How does a binder grip a surface that is greasy in the middle and charged at one edge? That is the problem posed by this bacterial four-helix bundle protein. The site lies on its helices, where an apolar strip runs beside small residues that leave little relief, with serines and a glutamine around it and a pair of acids to one side. Apolar side chains suit the strip, but the edges call for polar or charged partners. The binder is a nanobody, which reaches the site with three loops (CDR1, CDR2 and CDR3) and part of its framework.

Target sequence: MGDQLLRSATSIGANIIEAQAASSRKDFRNFLNHALKSANETKFWLGLLRDSGKKTGEEINPLMKEAKELANILASSILTLKGKV
Parent nanobody at the outset: EVQLVESGGGLVQAGGSLRLSCAASGFTDRIYMMTWYRQAPGKEREWVAAIYADIATGYADSVKGRFTISRDNSKNTVYLQMNSLKPEDTAVYYCNVKTYDPSGRKSSYWGQGTQVTVSS

Backbone model:
Amino acid sequence: MGDQLLRSATSIGANIIEAQAASSRKDFRNFLNHALKSANETKFWLGLLRDSGKKTGEEINPLMKEAKELANILASSILTLKGKV
Amino acid sequence: EVQLVESGGGLVQAGGSLRLSCAASGFTDRIYMMTWYRQAPGKEREWVAAIYADIATGYADSVKGRFTISRDNSKNTVYLQMNSLKPEDTAVYYCNVKTYDPSGRKSSYWGQGTQVTVSS
Repeated sequence: MGDQLLRSATSIGANIIEAQAASSRKDFRNFLNHALKSANETKFWLGLLRDSGKKTGEEINPLMKEAKELANILASSILTLKGKV
Repeated sequence: EVQLVESGGGLVQAGGSLRLSCAASGFTDRIYMMTWYRQAPGKEREWVAAIYADIATGYADSVKGRFTISRDNSKNTVYLQMNSLKPEDTAVYYCNVKTYDPSGRKSSYWGQGTQVTVSS
């Protein structure tokens, strides 16, 4: 559970970095979609940690807020890119 | 040393415009996202606009169509053009930078903030 959270959280940044280097619009969109999936996976694993009692709401809620913000940011821009391509 | 310097805040009448700047320097890790947040008195800090992957942008619903985020291609400086300002936009505006460090946990940096006050 902890390893999966770490992987999903770090994958957000990794996929955004890969999108910056993308050589085609298809690859660019794919990396952004992967970043969004990773943000949603991070929300999922944070929820499990809180609901399982392994972490408190005080520990999780700020991280959950950040993950939701990242997901909303990514979703906003992906919708805009669909309209432009 | 890592520095985030916000500027461009001030007092403006409703309907007016302001342009905020955030200059980022001293970063050795890859910066993958720069975001403007704001915090009004008694409220939680909230995201406003973000720029990433060189050209990708996202906006909070409350500012879409009024605010535009942009980046100077020659340096790590990001701008927020704020048009059609409303008293509800009154807040301290903060710049946030996210970096990628696969081995570390420090992924987010904050500026000191710049005050924006919109009078009716």

Numbering is sequential along each chain. Structures and outcomes alike are computed: what follows are predicted changes in binding, and nobody has measured them here.

On the target, Ile12, Ile16, Ile17, Phe28, Leu70 and Ile73 supply most of the grease, Gly13 and Ala14 are the small residues, and Glu66 and Glu69 are the acids. In the parent, CDR1 and CDR2 cover much of the strip, Tyr100 of CDR3 lies over Gly13, Ala14 and Ile17, and Lys98 pairs with Glu66. Each mutant below is compared with the parent, meaning the best design so far.

Does the Tyr59Gln mutant, altered in CDR2, retain, exceed or fall short of the parent's binding?
Prediction: it falls far short, and the parent stays. Oddly, the residue's own contact survives: the backbone at 59 hydrogen-bonds to target Ser76 before and after. Elsewhere, binder Trp47 loses Glu69 and Tyr52 loses Ile73, while Ile55 and Ala56 gain Phe28. These mixed shifts don't clearly explain so large a drop.

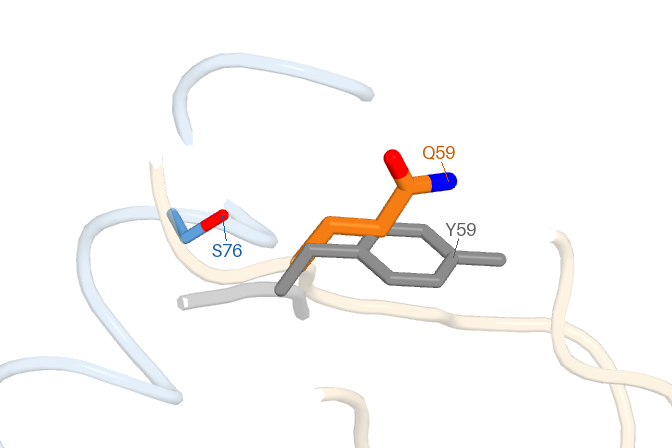
Close-up of Tyr59Gln near target Ser76, with the old side chain in gray, the new one in orange and the target in blue. Dashes in these pictures mark polar contacts in a single prediction; the text counts only contacts that most of the models share.

What would you expect if Asp54Gly in CDR2 and Tyr100Leu in CDR3 were applied together?
Prediction: expect much weaker binding; the parent stays. Asp54 sits close to target Gln20 without much contact, while Tyr100 covers Gly13, Ala14 and Ile17. The model can't place the mutant with confidence, so there are no new contacts to read, and the two swaps can't be told apart.

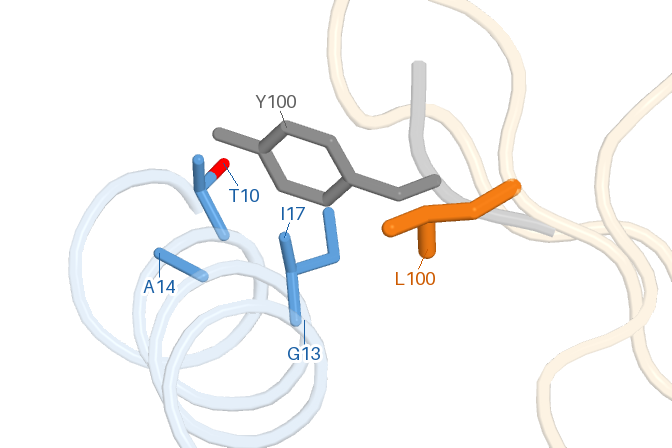
Close-up of Tyr100Leu, with target Thr10, Gly13, Ala14 and Ile17.

Is binding better after Tyr52Val in CDR2, or not?
Prediction: better, yes, and this mutant becomes the parent. Tyr52 touches Ile16, Leu32, Ile73, Leu74 and Ser77, with a hydrogen bond to Ser77; Val52 keeps only Ile16. In return, three binder residues pick up target Gln20: Arg30 by packing, Ile31 through a backbone hydrogen bond and Asp54 through a hydrogen bond. Perhaps the smaller side chain lets the neighboring loops settle closer to Gln20.

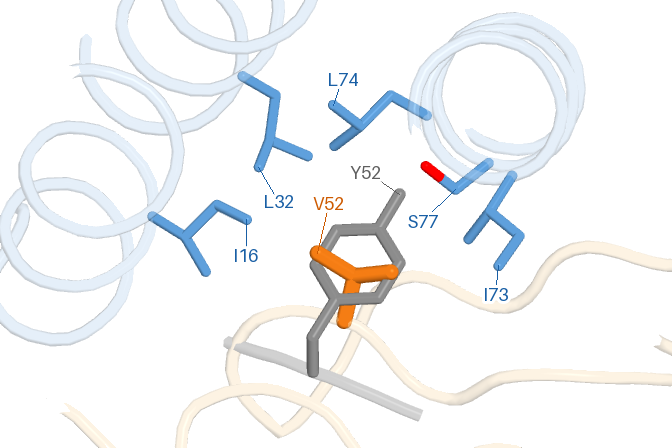
Close-up of Tyr52Val, with target Ile16, Leu32, Ile73, Leu74 and Ser77.

How does Tyr59Gln change affinity for the target, now that position 52 is valine?
Prediction: it probably leaves it about unchanged, so the parent is kept. The backbone hydrogen bond to Ser76 is again present on both sides of the swap. Since that bond doesn't use the side chain, a change of side chain may matter little here. The same swap scored very differently in the earlier parent, so its effect depends on its surroundings.

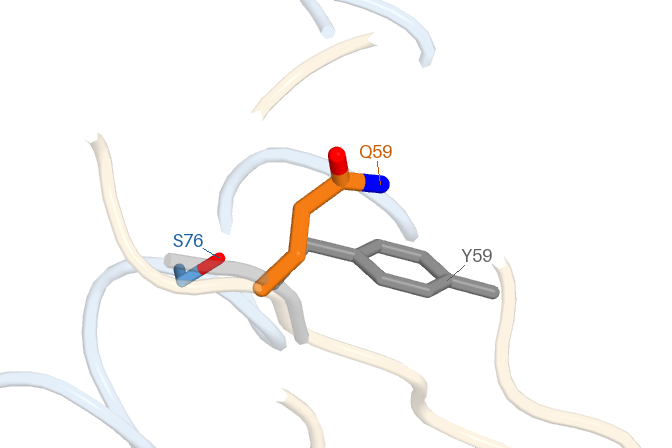
Close-up of Tyr59Gln in the Val52 parent, with target Ser76.

In the computational model, do Val52Phe and Ala53Leu, neighbors in CDR2, tighten or loosen the complex?
Prediction: they loosen it greatly, and the parent stays. Val52 rests on target Ile16, and Ala53 touches Ala19, Gln20 and Phe28. With both swaps made, the model finds no placement it trusts. Both new side chains are larger, so the pair may simply be too bulky together, though which one matters more is unknown.

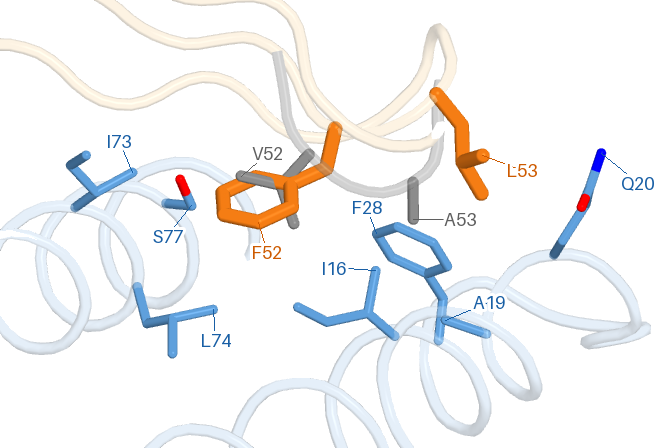
Close-up of Val52Phe and Ala53Leu, with target Ile16, Ala19, Gln20, Phe28, Ile73, Leu74 and Ser77.

Does the Tyr59Arg mutant retain, exceed or fall short of the parent's binding?
Prediction: it roughly retains it, and the parent goes on unchanged. Arginine brings a positive charge and loses the aromatic ring, yet the only listed contact is still the backbone hydrogen bond to Ser76. The side chain itself seems to contribute little.

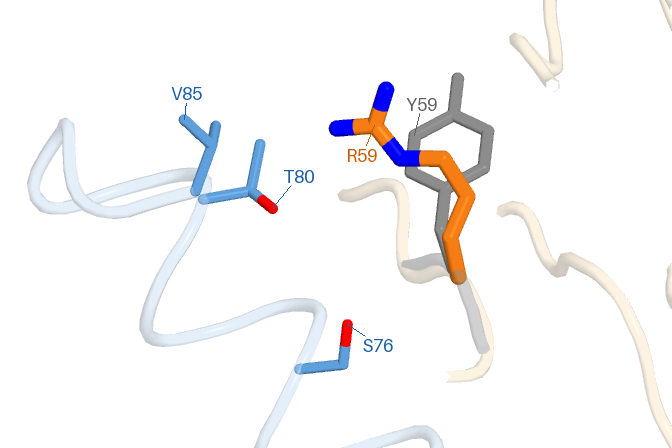
Close-up of Tyr59Arg, with target Ser76, Thr80 and Val85.

What would you expect if Gly58Arg were applied to CDR2 and then tested against the target?
Prediction: expect far weaker binding, with the parent retained. Gly58 comes close to target Ser76 and Ser77 but makes only slight contact. The mutant has no reliable modelled placement. Glycine has no side chain, so a long arginine may crowd a spot that has little room.

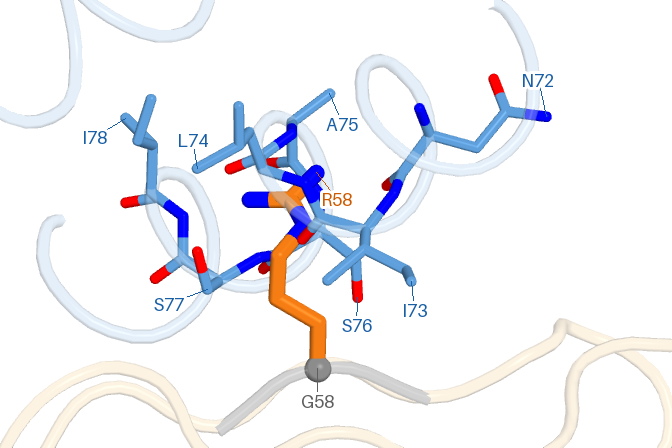
Close-up of Gly58Arg laid onto the parent's pose, with target Asn72, Ile73, Leu74, Ala75, Ser76, Ser77 and Ile78.

Is binding better after Met33Glu in CDR1 and Asp101Ser in CDR3, or not?
Prediction: not; it's much worse, and the parent stays. Met33 packs against target Leu70 and Ile73. Glu33 instead hydrogen-bonds to Ser77, in a binder that now sits differently on the target. Position 101 has no steady contact either way. A likely reason is that a charged side chain suits the greasy Leu70 and Ile73 poorly, but the swaps come as a pair.

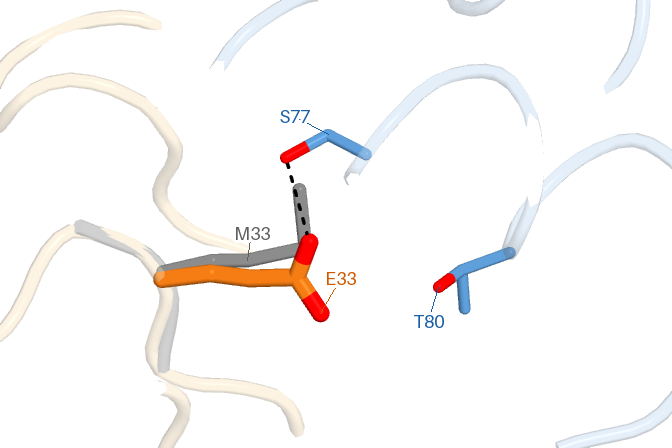
Close-up of Met33Glu, with the old binder laid onto the new pose and target Ser77 and Thr80 shown.

How do Lys98Arg and Tyr100Ala, both in CDR3, change affinity for the target?
Prediction: they probably raise it, and the mutant becomes the parent. Lys98 forms a salt bridge with Glu66 and packs on Leu70; Arg98 gives up Leu70 but forms salt bridges with both Glu66 and Glu69. Tyr100 packs on Ile17, and Ala100 keeps only a light touch there. Reaching both acids may well be the gain, though the pair isn't separated.

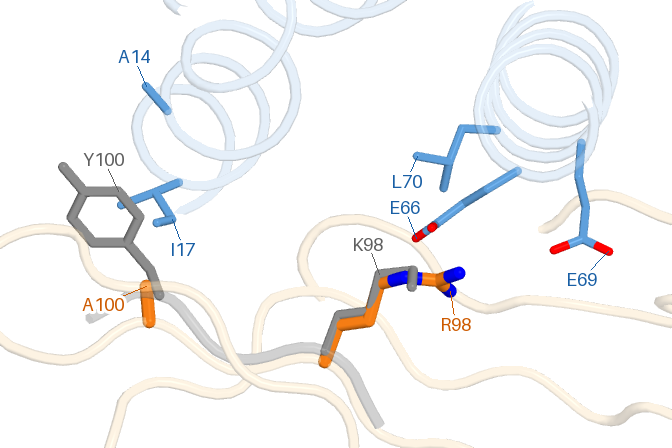
Close-up of Lys98Arg and Tyr100Ala, with target Ala14, Ile17, Glu66, Glu69 and Leu70.

In the computational model, do Arg98Val and Lys106Asn in CDR3 tighten or loosen the complex?
Prediction: they loosen it severely, and the parent stays. Arg98 holds Glu66 and Glu69 by salt bridges, and Lys106 packs on Gly13. The mutant can't be placed with confidence. Valine has no charge to offer the two acids, which probably hurts, but the share owed to Asn106 is unknown.

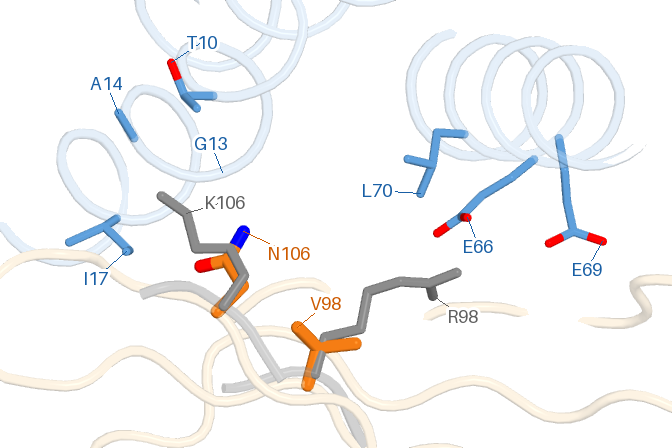
Close-up of Arg98Val and Lys106Asn laid onto the parent's pose, with target Thr10, Gly13, Ala14, Ile17, Glu66, Glu69 and Leu70.

Does the mutant carrying Ile31Thr in CDR1 and Ala53Pro in CDR2 retain, exceed or fall short of the parent's binding?
Prediction: it falls far short, and the parent is kept. The backbone hydrogen bond from 31 to target Gln20 persists. Ala53 packs on Ala19, Gln20 and Phe28, whereas Pro53 only grazes Gln20. Arg30 and Asp54 also let go of Gln20, and Ala56 leaves Phe28 for Ser77, while Ile55 gains Ala19 and Gln20. The thinner hold around Gln20 and Phe28 may be part of the cost.

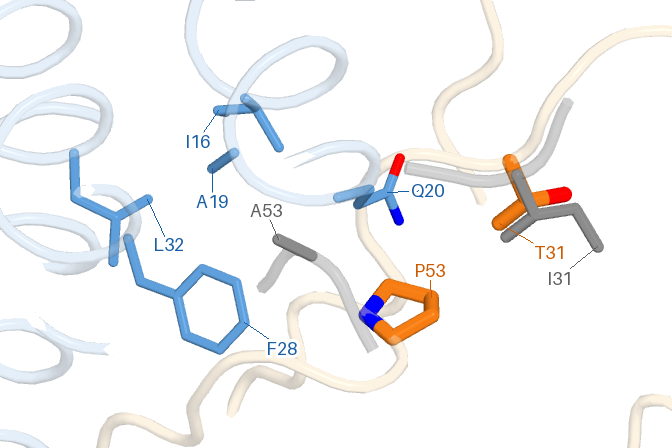
Close-up of Ile31Thr and Ala53Pro, with target Ile16, Ala19, Gln20, Phe28 and Leu32.

What would you expect if Tyr32Ile in CDR1 and Lys106Ile in CDR3 were applied together?
Prediction: expect stronger binding, probably; this mutant becomes the parent. Tyr32 covers Gly13, Ile16 and Ile17, and Ile32 keeps just Ile16. Lys106 packs on Gly13, and Ile106 adds Ile12. Arg98 also regains Leu70, while Trp47 loses Glu69 and Ala53 loses Ala19 and Gln20. Trading a charge for an apolar side chain beside Ile12 is a plausible benefit, but this test can't split the pair.

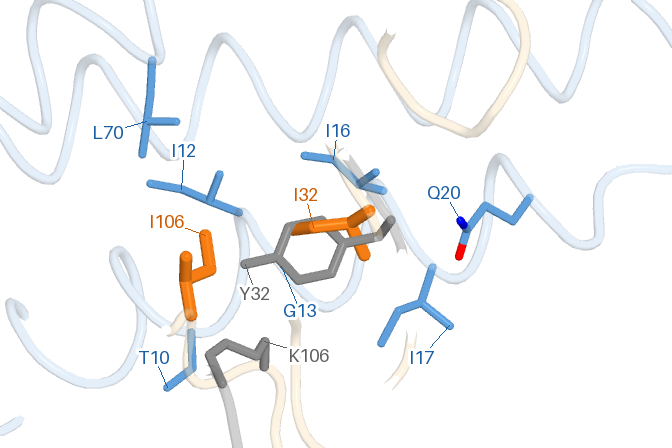
Close-up of Tyr32Ile and Lys106Ile, with target Thr10, Ile12, Gly13, Ile16, Ile17, Gln20 and Leu70.

Is binding better after Gly104Thr in CDR3, or not?
Prediction: not better; about unchanged, so the parent stays. Gly104 lies lightly against Ala9, Thr10, Gly13 and Ala14. The Thr104 side chain hydrogen-bonds to the backbone of target Thr10 and packs on Thr10 and Ala14. The contacts improve on paper without a predicted gain, and nothing in them says why.

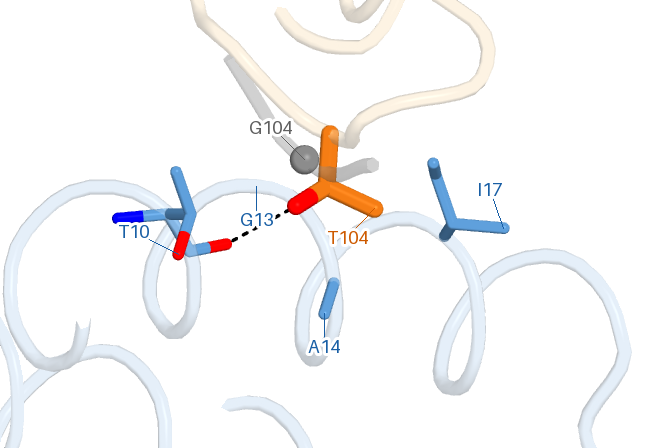
Close-up of Gly104Thr, with target Thr10, Gly13, Ala14 and Ile17.

How does Ile32Tyr, which puts tyrosine back in CDR1, change affinity for the target?
Prediction: it probably lowers it, and the parent keeps Ile32. Tyr32 touches more of the target, adding Gly13 and Ile17 to Ile16. Yet Arg98 loses its salt bridge to Glu69, Tyr37 stops packing on Glu69, and Ile106 loses Ile12; Glu44 gains Lys65 and Ala53 gains Gln20. The larger side chain may cost more around it than it earns.

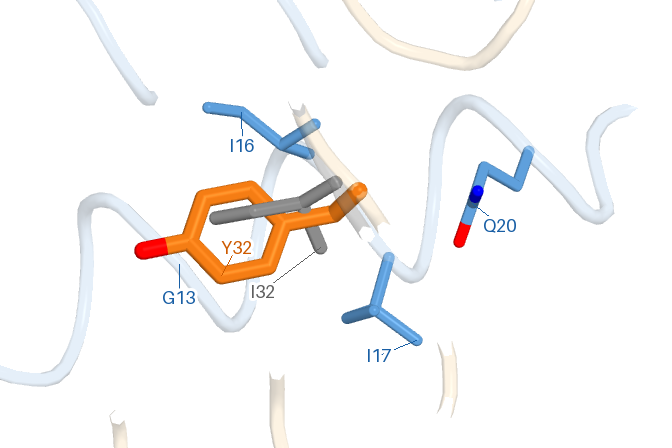
Close-up of Ile32Tyr, with target Gly13, Ile16, Ile17 and Gln20.

In the computational model, does Asp101Ala in CDR3 tighten or loosen the complex?
Prediction: neither; the modelled complex binds about equally well, and the parent stays. Both Asp101 and Ala101 make only faint contact with target Ile17. Removing a charge that has no strong partner would be expected to change little.

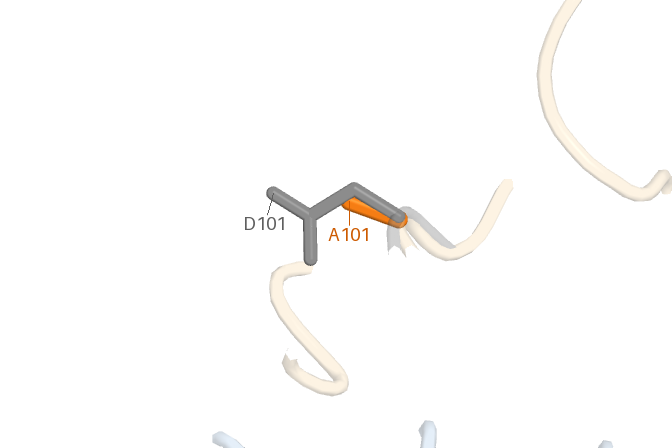
Close-up of Asp101Ala, where no target residue is close enough to be drawn.

Does the mutant with Ala53Trp and Tyr59His, both in CDR2, retain, exceed or fall short of the parent's binding?
Prediction: it roughly retains it, so the parent is unchanged. Ala53 packs on Phe28; Trp53 adds Ile16 and Gln20, and its side chain hydrogen-bonds to the backbone of Ile16. The backbone bond from 59 to Ser76 remains. Against that, Arg30 swaps its packing on Ile17 and Gln20 for a hydrogen bond to Gln20, and Ile31 loses its backbone bond there. Gains and losses may cancel.

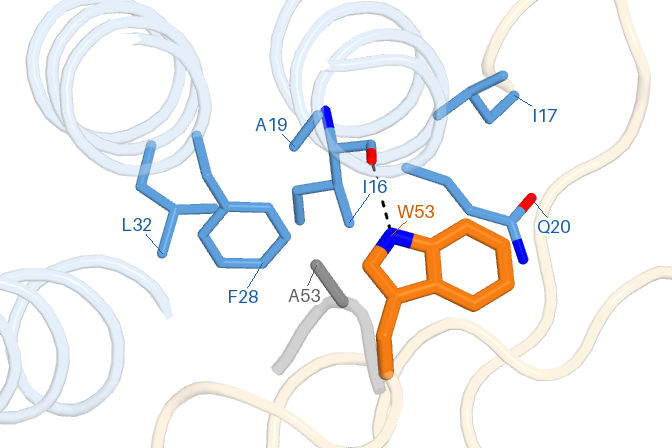
Close-up of Ala53Trp, with target Ile16, Ile17, Ala19, Gln20, Phe28 and Leu32.

What would you expect if Ile31Thr in CDR1 and Tyr59Trp in CDR2 were applied to the binder?
Prediction: expect roughly unchanged binding, with the parent retained. Both residues meet the target through their backbones, 31 at Gln20 and 59 at Ser76, and both bonds survive. That may be why new side chains make little difference.

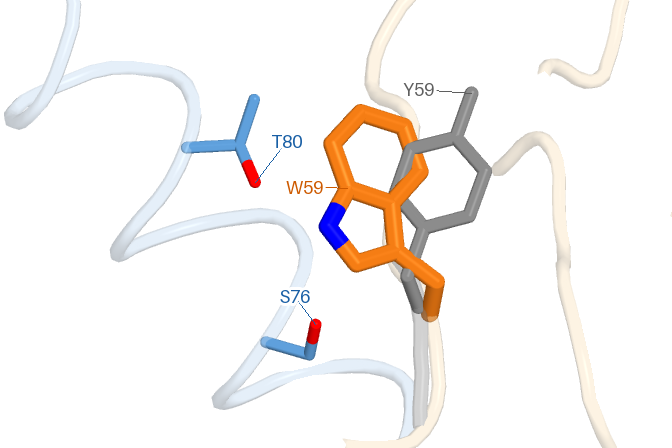
Close-up of Tyr59Trp, with target Ser76 and Thr80.

The parent left standing is the best design overall. It carries Tyr32Ile, Tyr52Val, Lys98Arg, Tyr100Ala and Lys106Ile, and is predicted to bind far better than the nanobody at the outset.

Final sequence: EVQLVESGGGLVQAGGSLRLSCAASGFTDRIIMMTWYRQAPGKEREWVAAIVADIATGYADSVKGRFTISRDNSKNTVYLQMNSLKPEDTAVYYCNVRTADPSGRISSYWGQGTQVTVSS

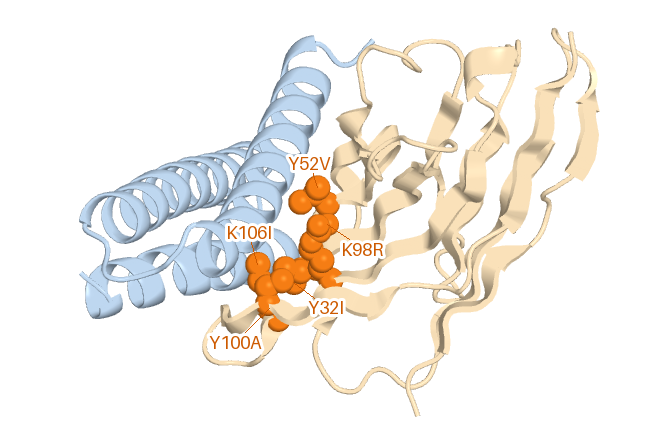
The whole final complex, with the target in pale blue, the binder in pale orange and the side chains that differ from the outset as orange spheres.

What, then, do the predictions favor against this target? At the acidic edge, they favor a positive charge at 98: arginine reaches both Glu66 and Glu69, and the mutant with valine there fares badly, though each test of 98 includes a second swap. Over the apolar strip, they favor modest, greasy side chains. Isoleucine beats tyrosine at 32 when tested alone, and valine beats tyrosine at 52. Met33 suits Leu70 and Ile73, where a glutamate probably doesn't belong. Ile106 fits beside Ile12 and Gly13, and Ala100 is enough near Ile17, although both arrived with partners.

More contact isn't always better: Tyr32, Thr104 and Trp53 all add contacts without a predicted gain. Keep Gly58, where arginine is costly. At 53, alanine is the safe choice; tryptophan is tolerated alongside Tyr59His, while the proline and leucine mutants do poorly in pairs. Proline is the likelier culprit in its pair, since Ile31Thr is harmless in a later one. Positions 31 and 59 work through their backbones, so their side chains look fairly free in the later parents, but the first Tyr59Gln result warns that such freedom depends on the rest of the binder. Above all, avoid stray charge on the greasy strip, bulk where the fit is close, and the loss of the positive charge facing the two glutamates.